Target, a bacterial GIY-YIG domain-containing protein: MKDYYVYILLCNDGSYYTGMTSNMDARLWQHNNAYFPECYTASRLPLKLVYQTTFSDKYQAFDFEHRIKGWSRKKKQALISVDWNALSKVNN

Starting design, a 64-residue minibinder: MEALINAALKLLNAPEQTEESFQELKRIYKIGLETIKDPEERKRFIETMQLIAMAFIEKMFKQQ

Structure prediction before any mutation:
Amino acid sequence: MKDYYVYILLCNDGSYYTGMTSNMDARLWQHNNAYFPECYTASRLPLKLVYQTTFSDKYQAFDFEHRIKGWSRKKKQALISVDWNALSKVNN
Amino acid sequence: MEALINAALKLLNAPEQTEESFQELKRIYKIGLETIKDPEERKRFIETMQLIAMAFIEKMFKQQ
């Protein structure tokens, strides 16, 4: 079955973008290449992936993304501060 | 996994969610990543801990 990803990007202006996708590689490519010029991130390159998680259930992923999208900056920063998959430790 | 999840739930259900208890939650998660080897169990642990962390953060910053 397909995984559903919820992610947060750190934009060049310091803002956060929260999204959900079933294809993380393709979506990151779109963001990094400003494939959709009207997307929030298209004018805020470069971007850094600072948080990613997966769910097997599409509706659980949607609920998670929807709640986090509405969070304050401090709440998002608290979530990002957790080393969820040890990959983020490469930032030192 | 069950013992780690139970510990995390005790932190979530405590009277207060503090920065100190959030650091303990992070420690529980790190222990699970280091000790749970089965891929299916590891995936379920990660998903469950994401949900607990979301609820914890929402309680910790209850002023919105």

The site combined a target strand (Y51 to F55) with a largely helical surface running from F64 to W84. The binder's third helix lay across it, from K43 beside the target's D3 to F61 beside the target's K74 and K75. Its second helix added F22, K26 and Y29 against the target's A78 to W84. All structures and effects on binding here came from a prediction model, so they are plausible estimates rather than measurements.

Round 1 combined I57F, F61Y and Q64L, and predicted affinity fell sharply from the baseline, the best design so far. Binder I57 had nestled among the target's W71, K75, A78 and L79, and F61 against its K74, K75 and A78; binder Q64 had no steady contact. The model could not place the variant reliably. A rigid ring at 57 may have been too bulky.

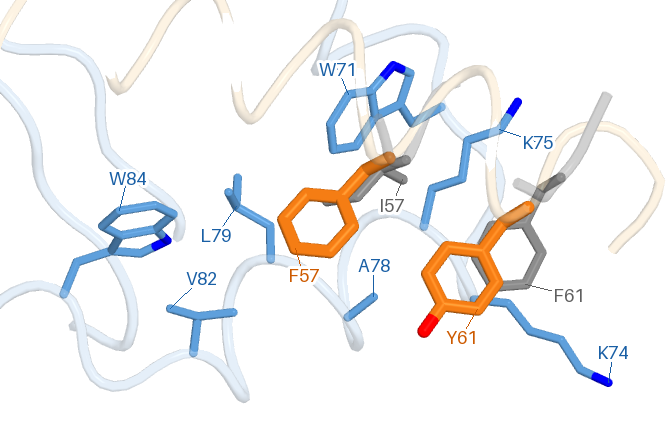
I57F and F61Y near target W71, K75 and A78, with old side chains in gray, new ones in orange and target residues in blue. Throughout, dashed lines are the polar contacts of just the one model drawn; the text follows the consensus of the predictions, so the two can differ.

Round 2 tried F22Y, I57F and F61Y, and also came out far behind in the prediction, with no dependable binding mode. F22Y added a hydroxyl to a ring that had rested on the target's nonpolar A78 and V82. The mutations shared with round 1 were the likelier cause, though neither was tested alone.

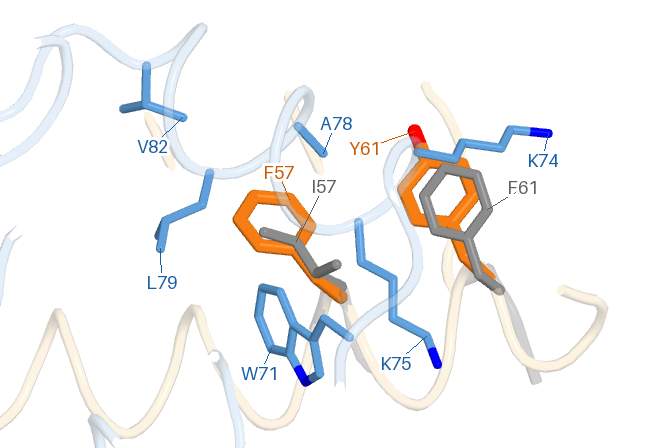
I57F and F61Y beside target W71, K74, K75 and L79.

With M54L, M60I and F61L in round 3, the modelled interaction got much weaker. Binder L54 kept methionine's contacts with target F64, R67 and W71 and added I68, while position 60 stayed off the interface. Binder L61 and F22 both lost target A78, suggesting that the smaller leucine left this end loosely packed.

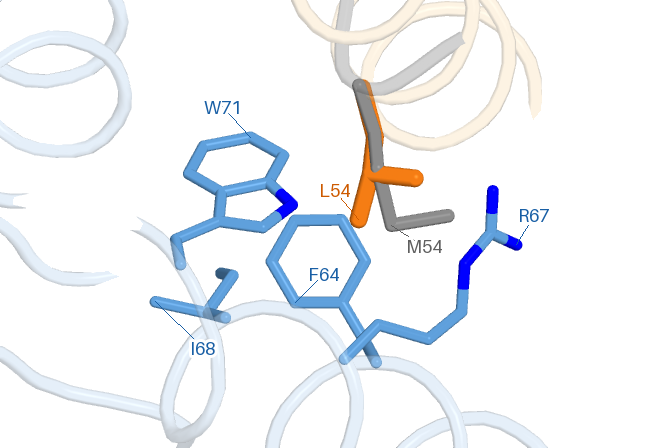
M54L among target F64, R67, I68 and W71.

Round 4's Q50L, M54E and I57M were predicted to be severely damaging. Binder Q50 had hydrogen-bonded to target Y51 and lain against T53, F64 and W84. No reliable complex emerged. Glutamate at 54 was a plausible culprit, since burying a charge between the target's F64 and W71 is costly, even with R67 nearby.

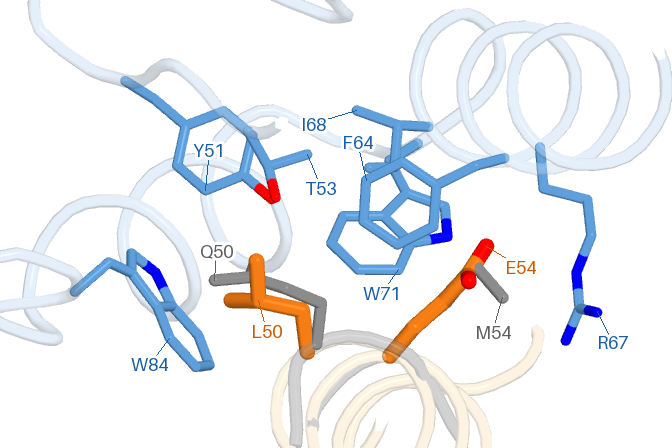
Q50L and M54E, overlaid on the earlier design's pose, near target Y51, F64 and W71.

In round 5, Y29F and M54W were predicted to destabilize the complex greatly. Without its hydroxyl, binder F29 lost the hydrogen bond to the backbone of target W84, though it touched V82 and W84. Binder W54 exchanged target R67 for F55. Binder K43 also lost its bond to target S56, and Q50 its contact with target F64, so the large indole may have disturbed the helix's fit.

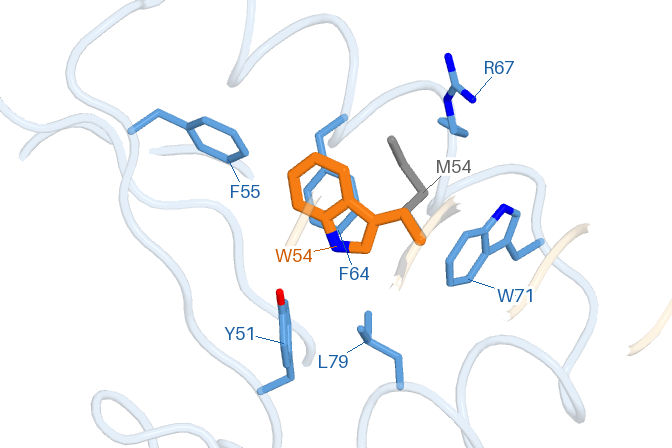
M54W beside target F55, F64, R67 and W71.

Round 6 introduced E2S and K10S, and predicted affinity rose. Neither position, in the binder's opening loop and first helix, touched the target steadily before or after, so contacts did not explain the gain. Both serines entered the baseline.

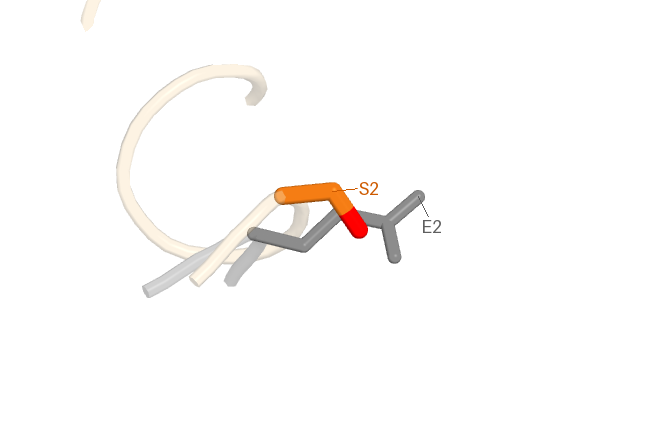
E2S, with no target residue near enough to draw.

R27N and Q50M, in round 7, left predicted affinity essentially unchanged and were not kept. Binder position 27 lay off the interface. M50 replaced the hydrogen bond to target Y51 with nonpolar contact, retaining T53, F64 and W84. In the second helix, Y29 gained target L87, but F22 left A78 and the bonds to target S81 and W84 disappeared. Gains and losses may have cancelled.

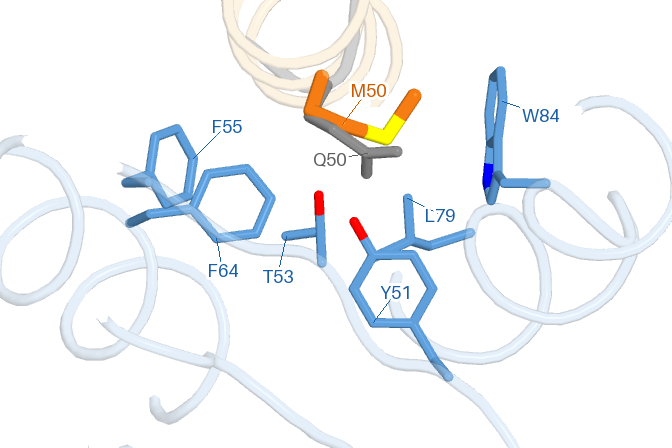
Q50M near target Y51, T53, F64 and W84.

Round 8, with K26D, L33I and A53E, finished far behind in the prediction and could not be docked convincingly. Binder K26 had hydrogen-bonded to target S81 and leaned on V82, A53 had touched target W84, and L33 had no steady partner. The new carboxylates probably suited this largely nonpolar patch poorly, and the target's D83 may have repelled them.

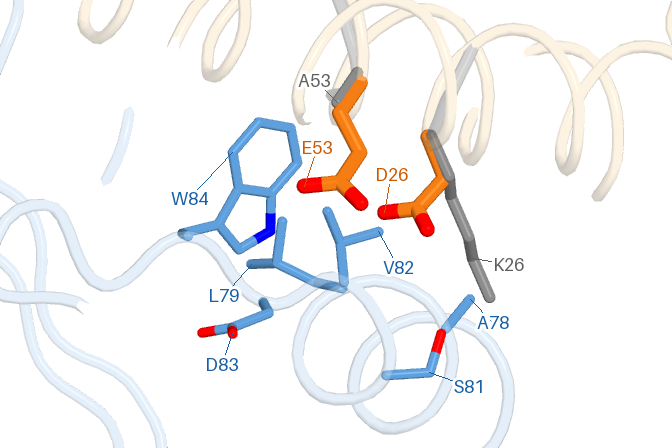
K26D and A53E, overlaid on the earlier design's pose, near target S81, V82, D83 and W84.

Round 9 brought E16K, M49F and Q50M, and the modelled interaction became much stronger. Binder M50 lay against target Y51, T53 and F64, an aromatic-rich surface suited to a flexible nonpolar chain. Position 49 went from grazing target W84 to grazing V82, and position 16 stayed out of contact. Binder Y29 moved from target W84 to V82, giving up its hydrogen bond, and E47 lost a bond to target S56 but had one to its backbone afterwards. Since Q50M had brought no net gain in round 7, it could not take sole credit. All three mutations joined the baseline.

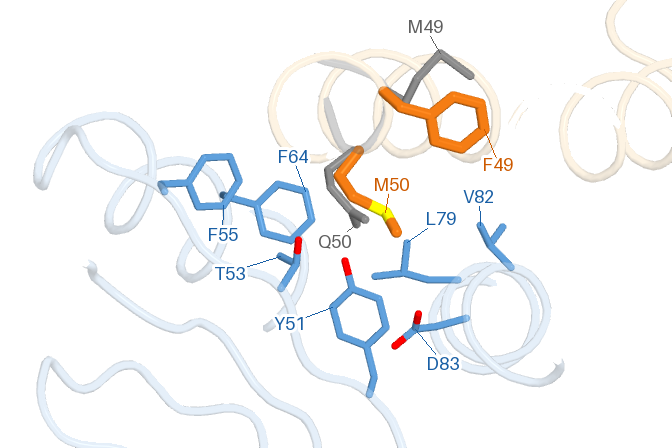
Q50M and M49F near target Y51, T53, F64 and V82.

After M50E and M54E in round 10, predicted affinity dropped steeply. The model found no trustworthy arrangement. Both binder methionines had covered target F64, so their replacement probably forced charges against a hydrophobic surface.

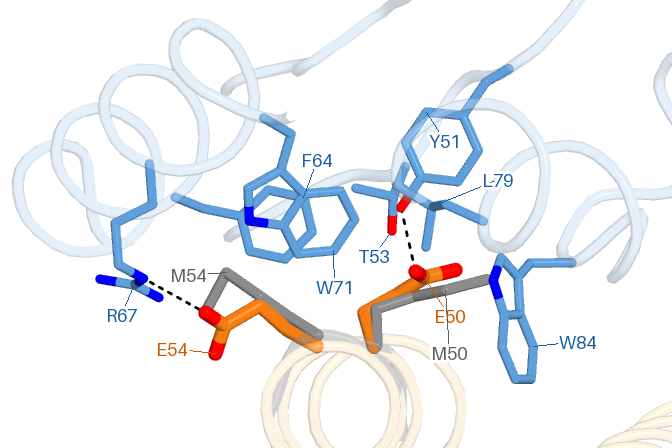
M50E and M54E facing target Y51, F64, R67 and W71.

Round 11 paired K43R with F49M and came out behind in the prediction. Binder R43 preserved the salt bridge to target D3 and added contact with M1. Position 49 lost its light touch on target V82, and binder Y29 swung from V82 back to W84. Phenylalanine at 49 may have helped position the second helix, though the arginine could also have been responsible.

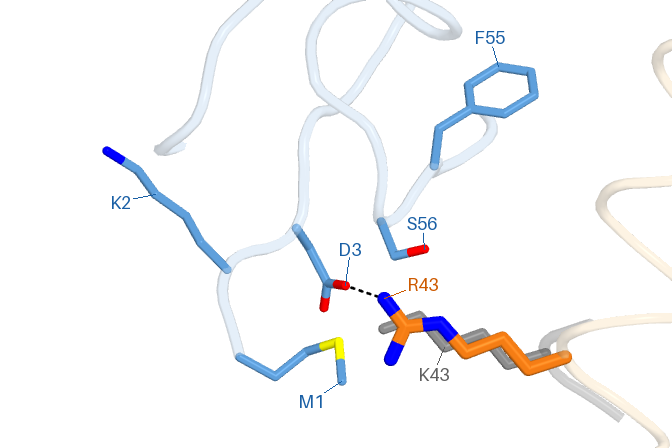
K43R beside target M1, D3 and S56.

K26N and E47W were predicted to be highly damaging in round 12. Binder N26 still touched target V82 but lost the bond to S81. W47 kept target F55 and reached Q60, but lost the bond to the S56 backbone. The binder shifted, separating K43 from target D3, M50 from target Y51 and Y29 from target V82. The indole's bulk may have displaced it.

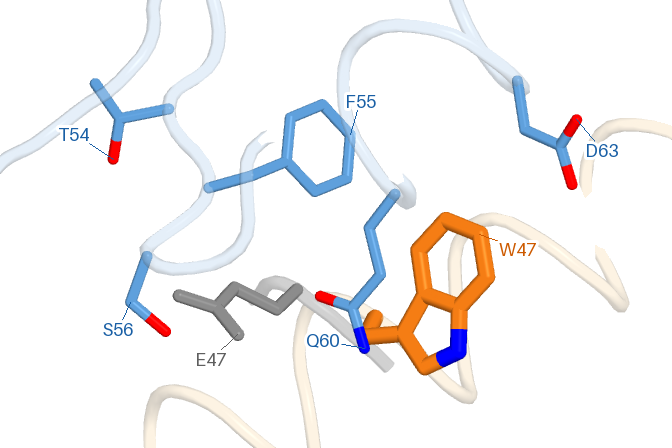
E47W near target F55, S56 and Q60.

Round 13 tested K26L and E58I, and the modelled interaction weakened. Binder L26 touched target V82 and N85 but could not hydrogen-bond to S81. I58 still met target W71, without glutamate's hydrogen bond to it or the salt bridge to R67. Nonpolar contact apparently did not repay these polar losses.

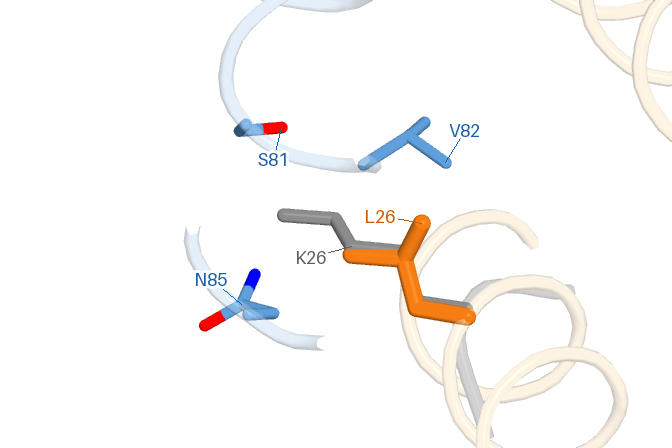
K26L beside target S81, V82 and N85.

Predicted affinity fell a long way in round 14, with Y29L, E47N and E58Q. Binder L29 only brushed target V82. N47 and Q58 stayed against target F55 and W71 respectively, but lost the hydrogen bonds to S56 and W71 and the bridge to R67. Neutral amides seemed poor substitutes for these carboxylates, though the smaller residue at 29 may have contributed.

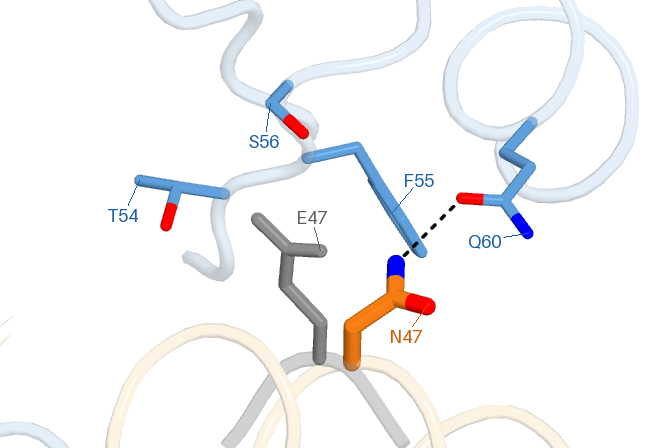
E47N near target F55, S56 and Q60.

Round 15's M50V, I57R and E58M were predicted to destabilize the complex severely. The binder's position was left unresolved. Valine probably offered less reach toward target Y51, arginine put a charge by target L79 and K75, and methionine could not pair with target R67.

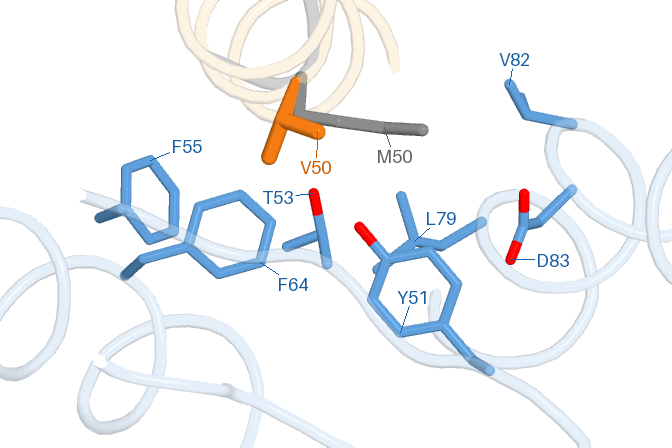
M50V, overlaid on the earlier design's pose, near target Y51, T53 and F64.

In round 16, E47F, L51S and F61L came out far behind in the prediction. Binder F47 touched target F55 and Q60 but lost the S56 bond, S51 lost leucine's contact with target F55, and L61 again missed target A78. New contacts from binder K26 and K30 to target N85 and A86 evidently did not compensate.

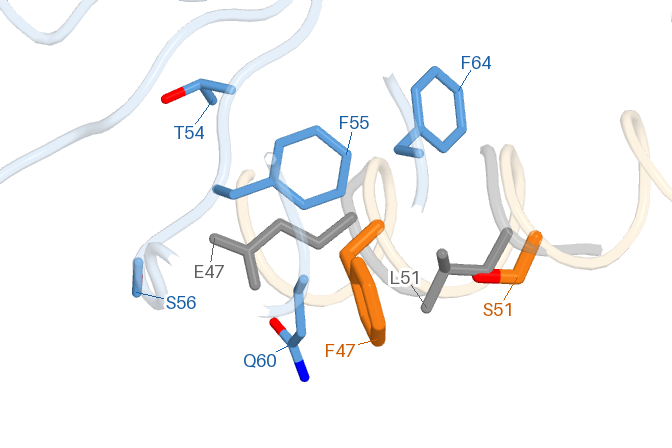
E47F and L51S around target F55, S56 and Q60.

Round 17 made M50Q, L51I and F56Y, and predicted affinity declined. Binder Q50 regained the hydrogen bond to target Y51 and contact with W84, I51 kept target F55, and binder position 56 remained off the interface. Contacts did not explain the decline, though it fitted a modest preference for methionine at 50.

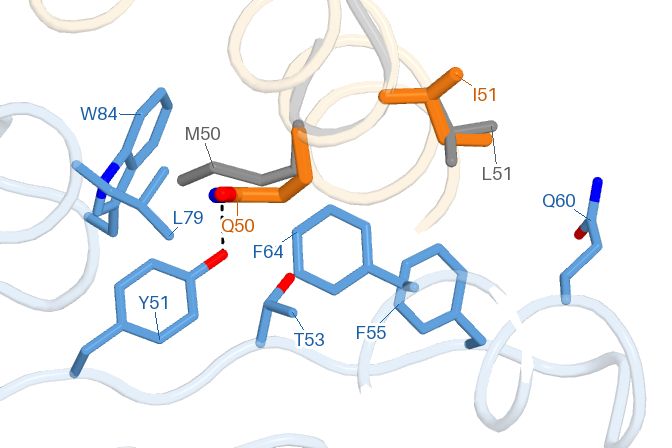
M50Q and L51I near target Y51, F55 and F64.

With K26M, K43R and M54I in round 18, the modelled interaction got weaker. Binder M26 lost the bond to target S81 while touching V82 and W84. R43 kept target D3 and added M1, and I54 kept methionine's partners. The binder shifted: Y29 left target V82 for W84 and L87, M50 left Y51 for W84, and F22 lost A78. The lost bond or the branched isoleucine may have altered the seating.

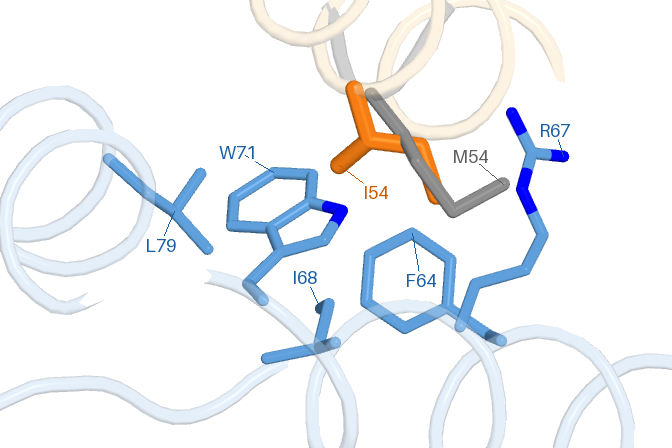
M54I among target F64, R67 and W71.

The best design was that of round 9, carrying E2S, K10S, E16K, M49F and Q50M. It came out far ahead of the start in the prediction, with a confidently modelled interface.

Final design: MSALINAALSLLNAPKQTEESFQELKRIYKIGLETIKDPEERKRFIETFMLIAMAFIEKMFKQQ

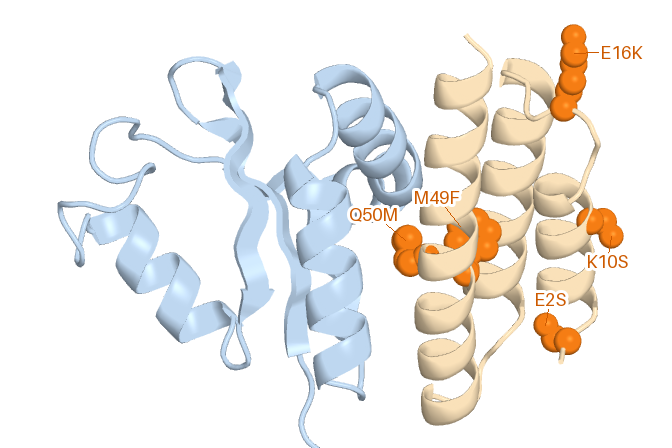
The final complex, with the target in pale blue, the binder in pale orange and side chains that differ from the start as orange spheres.

The predictions favored a nonpolar stripe along the binder's third helix: M50 and M54 over target F64, L51 on target F55, I57 between target W71 and L79, and F61 reaching target A78. Beside it, binder F22, Y29 and more lightly F49 met target V82. Polar partners framed this core: binder K43 with target D3, E47 with the target S56 backbone, E58 with target R67 and W71, and K26 with target S81. Binder K30 sat near the like-charged target K89 and was never varied.

The predictions disfavored designs with charges at binder positions 50, 54 or 57, large rings at 47, 54 or 57, leucine or tyrosine at 61, or no polar bonds from 26, 47 or 58. Because mutations always came in groups, these were patterns across designs rather than isolated effects.